# Reshaping a minibinder against a CGGC domain-containing protein

The target is a CGGC domain-containing protein from unclassified Chloroflexota.

Target sequence: MVKIGIIRCYENSERCAGWNCFPAMANRTGKFEGYDKIEIVGFDTCGGCGHGKADKIVKNAKKLKQHGAEVIHLGNCIVGDCPSRDIYIKELKKRVKLPIIERTHGGPTPEQMAAYRAAEEAKKAKAAAARKARRERAKAGK

Starting binder sequence: GRYFPPRYLERMRMMFTLVAQQRGIEDPAEADEVAREFREEFRRNGGRAKSDFDLFRRLLRFVRRERRRRQ

Folding the sequences together gives this model.
Amino acid sequence: MVKIGIIRCYENSERCAGWNCFPAMANRTGKFEGYDKIEIVGFDTCGGCGHGKADKIVKNAKKLKQHGAEVIHLGNCIVGDCPSRDIYIKELKKRVKLPIIERTHGGPTPEQMAAYRAAEEAKKAKAAAARKARRERAKAGK
Amino acid sequence: GRYFPPRYLERMRMMFTLVAQQRGIEDPAEADEVAREFREEFRRNGGRAKSDFDLFRRLLRFVRRERRRRQ
Repeated sequence: MVKIGIIRCYENSERCAGWNCFPAMANRTGKFEGYDKIEIVGFDTCGGCGHGKADKIVKNAKKLKQHGAEVIHLGNCIVGDCPSRDIYIKELKKRVKLPIIERTHGGPTPEQMAAYRAAEEAKKAKAAAARKARRERAKAGK
Repeated sequence: GRYFPPRYLERMRMMFTLVAQQRGIEDPAEADEVAREFREEFRRNGGRAKSDFDLFRRLLRFVRRERRRRQ
């Protein structure tokens, strides 16, 4: 189960209701093809045009992370058409510290698959550590 | 807030139905009904939300309420 957040272009969202994003996610096509099971935990926009900053999109991405997102997909409207896309991608990777996947509809890259697998291993390791800690507390009688 | 017209919300309906199913309204026909009811309630309340995320959170609260009512 991968918990997914989607961030799309604010300006484009006035005309686009996620026409290709949500069907691709629901049917596991495009950039969602390589995932096992998925769950959407939220979606948002870049926050509006802002040259050279990225604070709004980072704030929105952190909010998605706080609500359980394990990976964030940037809509094709950002990756294909936004002049700030490179700044957004750089700042998101640096400041949010989640896998940032470019596009929603389109096939996954090998790097995207590696990021997904790493997130699943970290989740498994965290669950195993929690189970071990419970056993050790029970054994100590504390 | 941001206005979300009824036709816009209808074009987003697949996401609403999917969310309902993932949150415990597993029957497809029932999930579709809940998604439609959400869109009508949202429209009646003015059709505005602070953001895409706010719209999504309202959907989650609506689905949780409907799940409890149907149980």

Every structure and binding effect described here is computed rather than measured.

## The opening loop and helix 1

The first variant carries R2V, in the binder's opening loop, and predicted affinity falls steeply. In the starting design, Arg2 rests against target Ser13 and hydrogen-bonds to its side chain and backbone, despite the nearby positive charge of target Arg8. A valine side chain cannot form such bonds, a plausible cause, though the variant cannot be placed reliably on the target. The starting design remains the incumbent, the best so far and the basis for the next mutation.

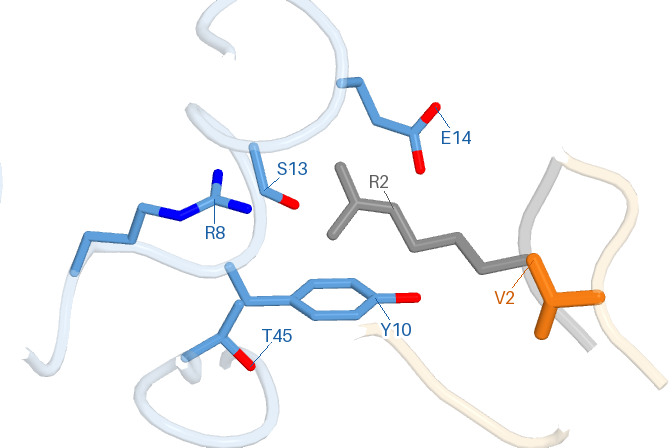
R2V near target Arg8 and Ser13, with the old side chain in gray, the new one in orange and target residues in blue. In every panel, a dashed line is a polar contact in that particular model; the text counts only contacts that most of the models share.

In helix 1, R23W is strongly disfavored by the calculation. Binder Arg23 forms a salt bridge with target Glu39. Tryptophan still lies against that glutamate but offers no opposite charge. Binder Arg2 also loses its hydrogen bonds to target Ser13, so the cost may extend beyond the mutated site.

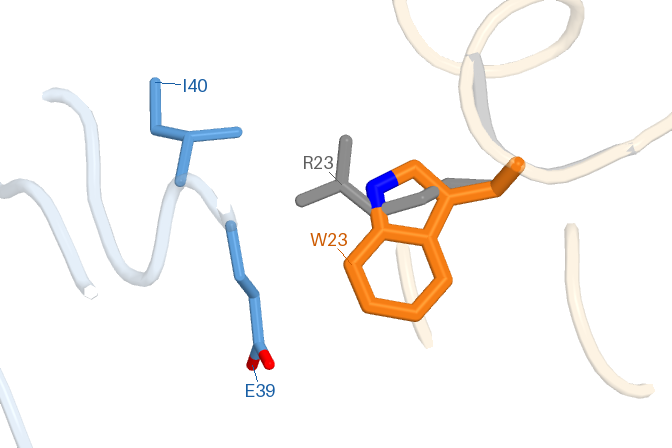
R23W beside target Glu39 and Ile40, with the old binder superimposed on the new pose.

With R11E, also in helix 1, predicted affinity rises. Binder Arg11 leans on target Trp19, whereas glutamate only grazes Trp19 and Ala17, and binder Leu18 gains contact with target Met25. The contacts do not clearly explain the gain, although an acidic residue may ease repulsion in this arginine-rich binder. The variant becomes the incumbent, and R11E is carried forward.

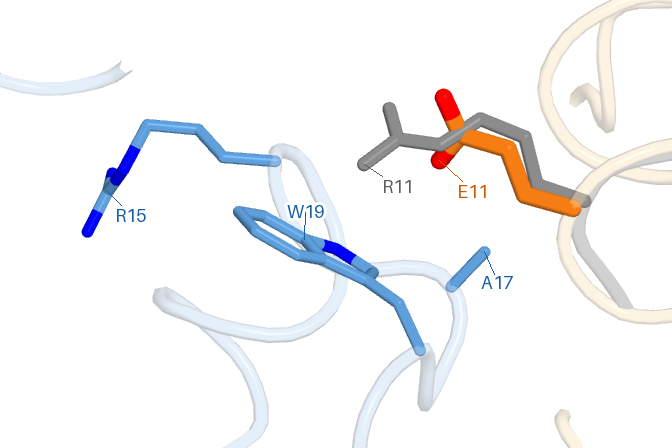
R11E near target Arg15, Ala17 and Trp19.

Further along the helix, Q22K is predicted to impair binding severely. Binder Gln22 hydrogen-bonds to the backbone of target Ile38 and Ile40 and touches Glu39. Its amide can both donate and accept hydrogen bonds, while lysine's amine only donates. That may be the problem, but the modelled complex is too uncertain to show what lysine does.

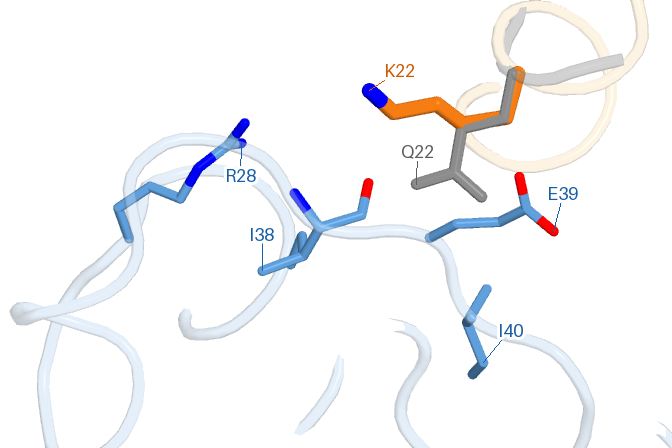
Q22K near target Ile38, Glu39 and Ile40, with the variant superimposed on the incumbent's pose.

## Helix 3 and the neighborhood of target Arg8

Predicted affinity is much lower with D52S, in helix 3. Binder Asp52 makes a salt bridge with target Arg8 and sits against Phe43 and Asp44. Serine manages a hydrogen bond to Arg8 but gives up the charge pairing and the packing, and binder Phe56 loses touch with target Phe43. A neutral hydrogen bond seems a poor substitute here.

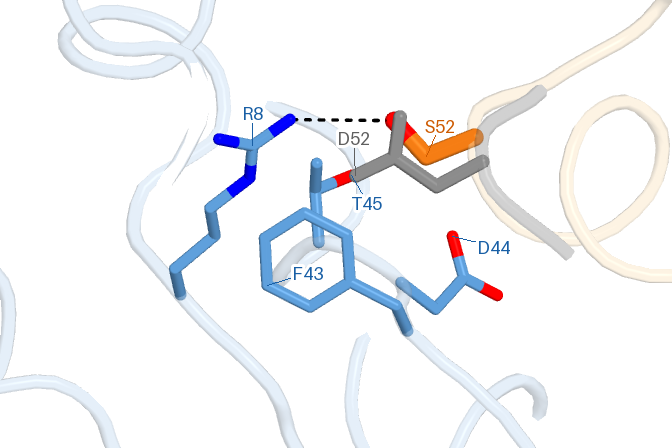
D52S among target Arg8, Phe43, Asp44 and Thr45.

Back in the loop, R2P is predicted to be highly damaging. Proline makes no lasting contact with the target, so the bonds to target Ser13 disappear, and binder Met12 separates from target Phe22. Like valine, proline lacks arginine's reach and side-chain donors, which could account for both results.

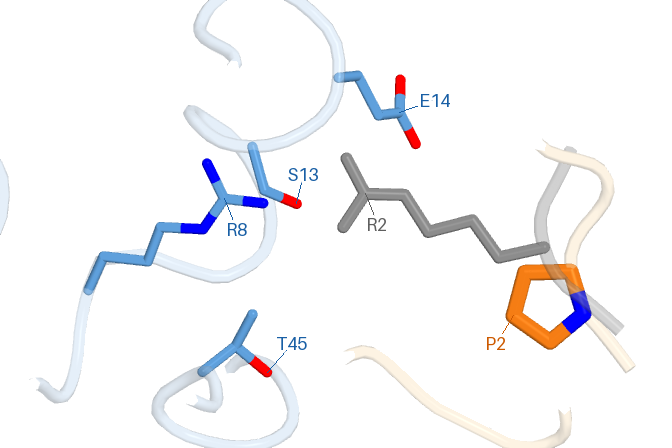
R2P near target Arg8, Ser13 and Glu14.

The helix 3 mutation F56H sharply lowers predicted affinity. Binder Phe56 covers the target stretch from Ile40 to Phe43. Histidine adds hydrogen bonds to the backbone of Ile40 and Val41 but no longer meets Phe43, and binder Met12, Leu18 and Asp52 also lose or exchange packing partners. The new polar bonds apparently cannot replace a larger, nonpolar ring.

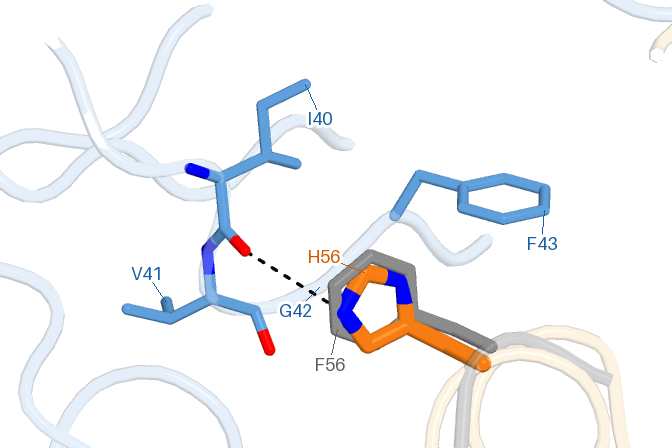
F56H against target Ile40, Val41, Gly42 and Phe43.

F53L, one turn away, is disfavored by the calculation. Binder Phe53 touches target Gly42, Asp44, Lys63, Leu64 and His67, and its backbone hydrogen-bonds to that of target Phe43. Leucine retains only Asp44 and Lys63, while binder Asp52 and Phe56 slip off Phe43. Leucine is hydrophobic too, but is probably too short to span this patch.

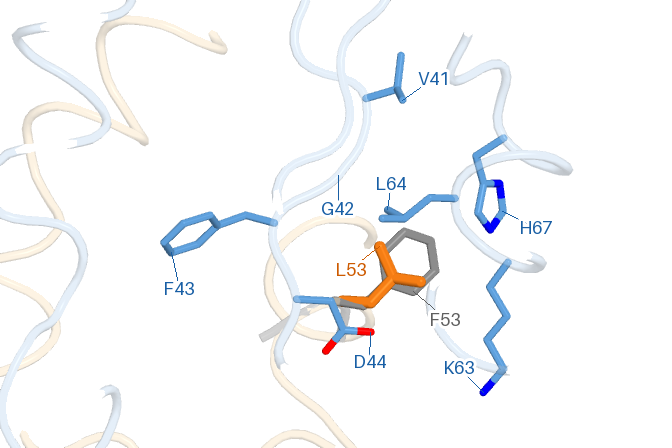
F53L among target Gly42, Phe43, Asp44, Lys63, Leu64 and His67.

With L55I, in the same helix, predicted affinity falls a long way. Binder Leu55 merely brushes target Phe43, and isoleucine has no stable target partner. The main changes are remote: binder Arg2 loses its packing against target Ser13, and binder Tyr8 its hydrogen bond to that residue, although binder Glu11 gains a bond to the backbone of target Ala17. Isoleucine branches close to the backbone and may disturb how the binder's helices fit together.

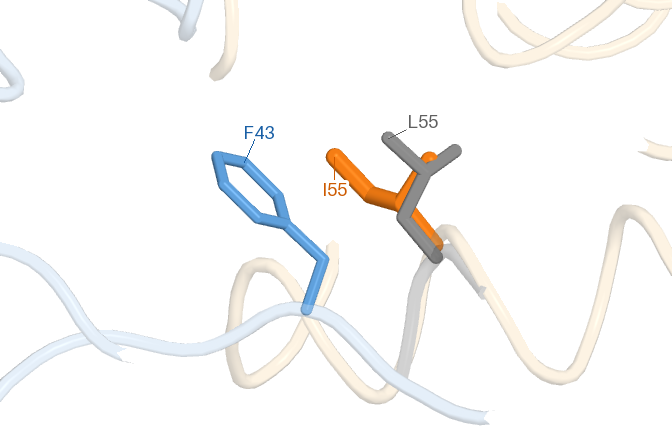
L55I near target Phe43.

At the same position, L55F is predicted to improve binding. Phenylalanine has no stable target partner either, but the interface shifts. Binder Met14 and Leu18 now meet target Phe22 as binder Met12 leaves it. Binder Gln22 trades its hydrogen bond to target Ile38 for packing, and binder Asp52 leaves target Phe43. The ring probably acts indirectly, through the binder's own packing. The new incumbent carries R11E and L55F.

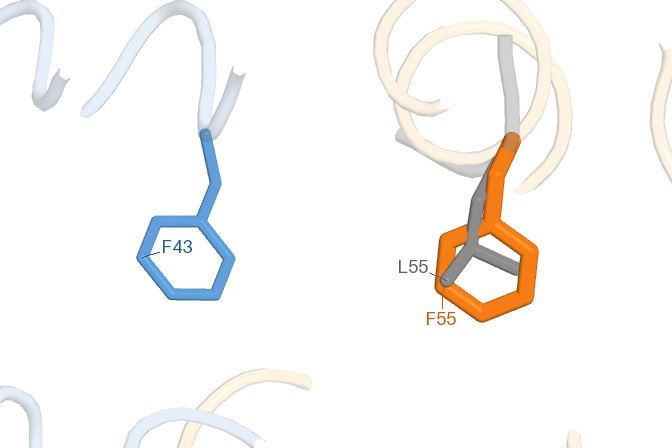
L55F near target Phe43.

F53M is predicted to be tolerated, with essentially no change. In this incumbent, Phe53 lies against target Lys63, Leu64 and His67, while methionine reaches Gly42, Leu64 and His67. Both touch Leu64 and His67, which leucine missed, suggesting that reach matters more than aromaticity. With no advantage to the variant, the incumbent keeps Phe53.

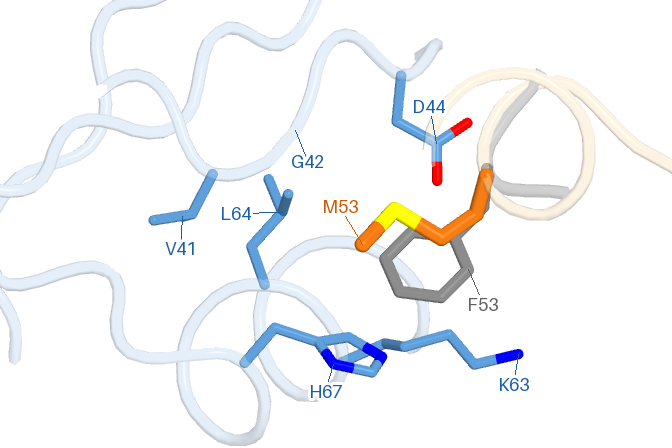
F53M among target Gly42, Lys63, Leu64 and His67.

## The binding face of helix 1 and the adjoining loop

The calculation strongly disfavors M14E, in helix 1. Binder Met14 rests on target Phe22 and Pro23, which glutamate hardly reaches. Binder Leu18 also loses target Phe22, and binder Gln22 loses target Ile38. A charged carboxylate is costly to remove from water and is likely a poor match for this nonpolar surface.

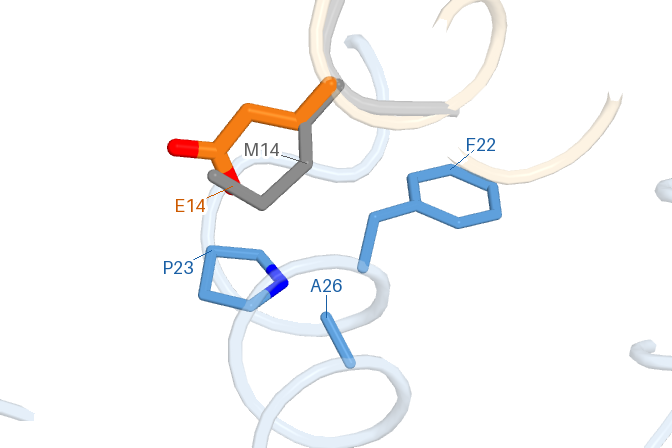
M14E beside target Phe22, Pro23 and Ala26.

R2P comes up again, now alongside Phe55, and predicted affinity is far lower. The incumbent's Arg2 still hydrogen-bonds to target Ser13, while the variant yields no dependable binding arrangement. The change in helix 3 does not appear to have made those loop contacts dispensable.

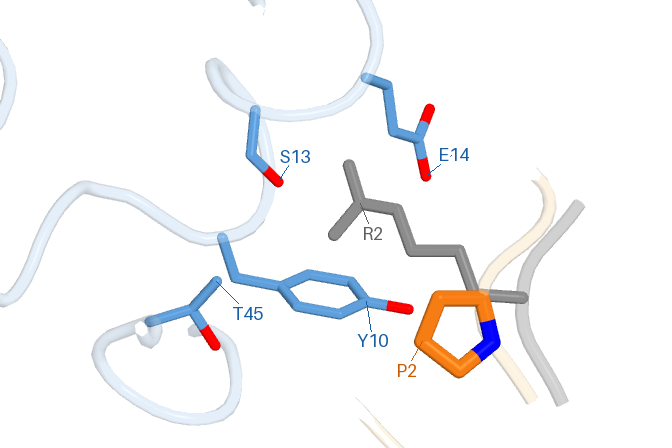
R2P near target Tyr10, Ser13 and Glu14, with the variant superimposed on the incumbent's pose.

R23D is predicted to be very damaging. Binder Arg23 pairs with target Glu39 and, in this incumbent, also bonds to the backbone of target Ile40. Aspartate maintains neither contact, and its charge would tend to repel Glu39. Together with the tryptophan variant, this suggests a need for a long, positively charged side chain.

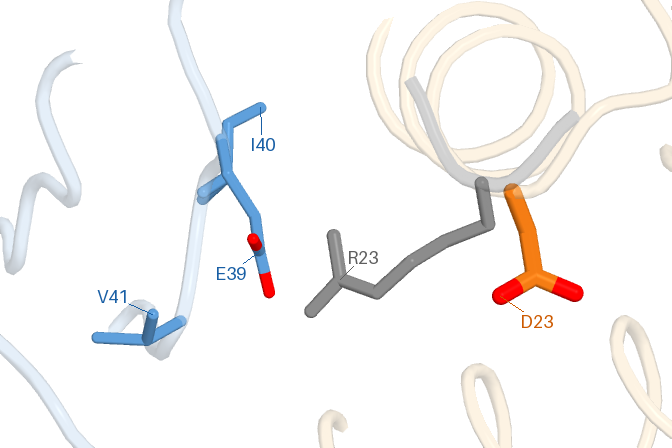
R23D near target Glu39, Ile40 and Val41.

Predicted affinity falls with M12L. Binder Met12 bridges target Ala17 and Phe43, but leucine touches only Ala17. Methionine's longer, flexible chain seems better able to connect these separate segments of the target.

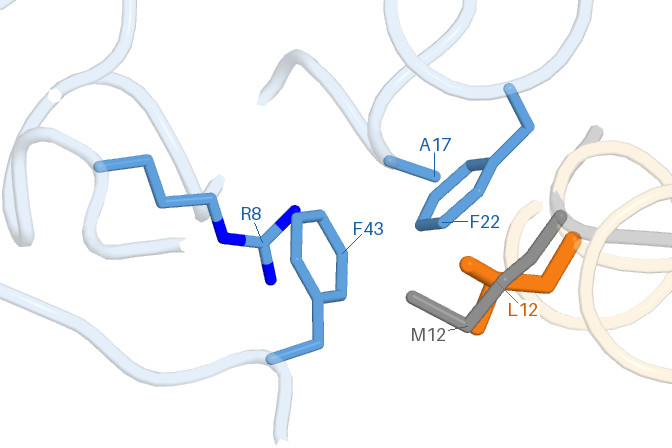
M12L among target Ala17, Phe22 and Phe43.

E11Y is predicted to impair binding greatly. The incumbent's Glu11 only skims target Ala17, whereas tyrosine settles against target Trp19, as the original arginine did. An added contact need not be a benefit, and here it may fail to repay the loss of negative charge.

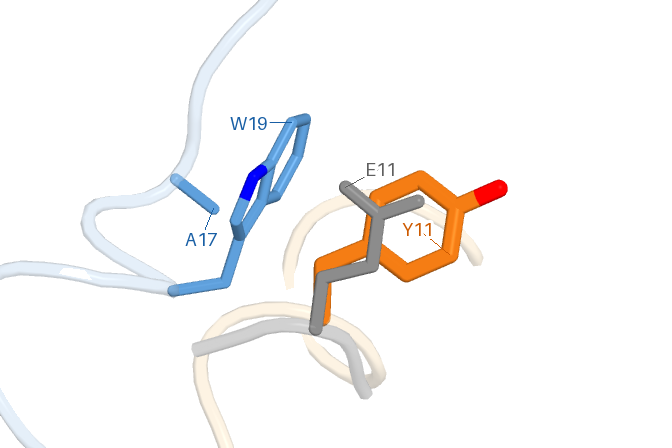
E11Y near target Ala17 and Trp19.

One helical turn along, M15T brings a large fall in predicted affinity. Binder Met15 touches target Phe22 and Phe43, while the shorter threonine keeps only Phe22. Although binder Phe56 gains contact with Phe22, binder Tyr8 loses its hydrogen bonds to the backbone of target Ser13 and Cys16. Underfilling the hydrophobic site may unsettle the polar contacts next to it.

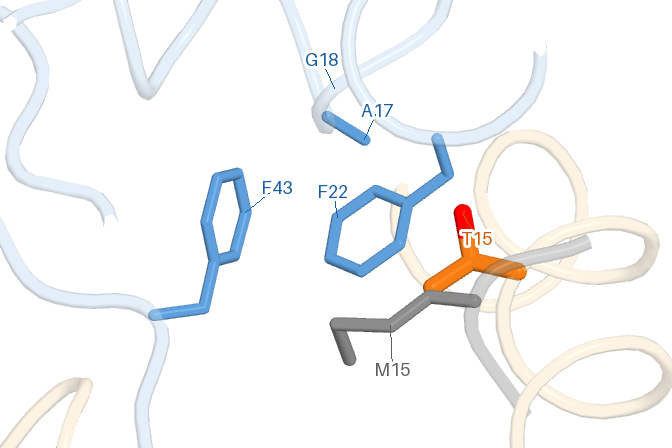
M15T among target Ala17, Phe22 and Phe43.

E11L is heavily disfavored by the calculation. Leucine lies against target Trp19, which the incumbent's glutamate leaves free. Arginine, tyrosine and leucine all engage Trp19, and all fare worse than glutamate. All lack its negative charge as well, so these variants cannot separate a benefit of charge from a cost of crowding Trp19.

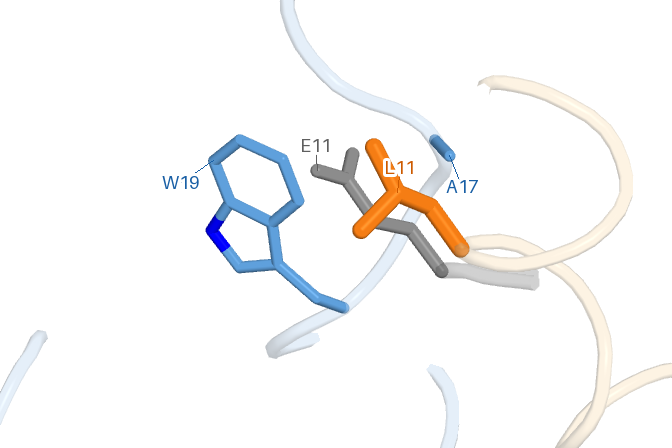
E11L near target Ala17 and Trp19.

## The interface as a whole

The best design carries R11E and L55F. Its modelled interface is confident, and its predicted affinity is far higher than that of the starting design, although neither new side chain makes substantial contact with the target.

Best binder sequence: GRYFPPRYLEEMRMMFTLVAQQRGIEDPAEADEVAREFREEFRRNGGRAKSDFDFFRRLLRFVRRERRRRQ

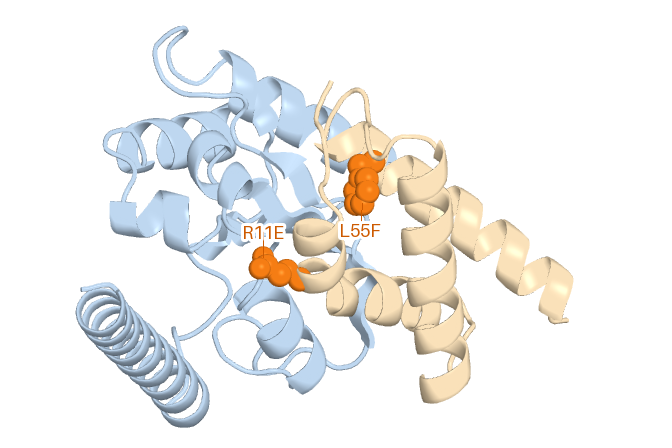
The final complex, with the target in pale blue, the binder in pale orange and the R11E and L55F side chains as orange spheres.

The predictions favor a hydrophobic center made of side chains with enough reach. Binder Met12, Met14, Met15 and Phe56 cover the surface around target Phe22 and Phe43, and either phenylalanine or methionine at binder position 53 extends to target Leu64 and His67.

Around that center, they favor matched polar partners: binder Arg2 for target Ser13, binder Gln22 for the target backbone at Ile40, and salt bridges from binder Arg23 to target Glu39 and from binder Asp52 to target Arg8. Binder Tyr8, Leu18 and Arg57 also touch the target, but no variant tests them. At the margins, the preferences are glutamate at binder position 11 and phenylalanine at 55.

The calculations argue against shortening the central hydrophobic side chains or making them polar, breaking either salt bridge, and giving up the hydrogen bonds of binder Arg2 or Gln22. They also disfavor isoleucine at binder position 55, and trading binder Glu11 for a hydrophobic or positive residue that leans on target Trp19.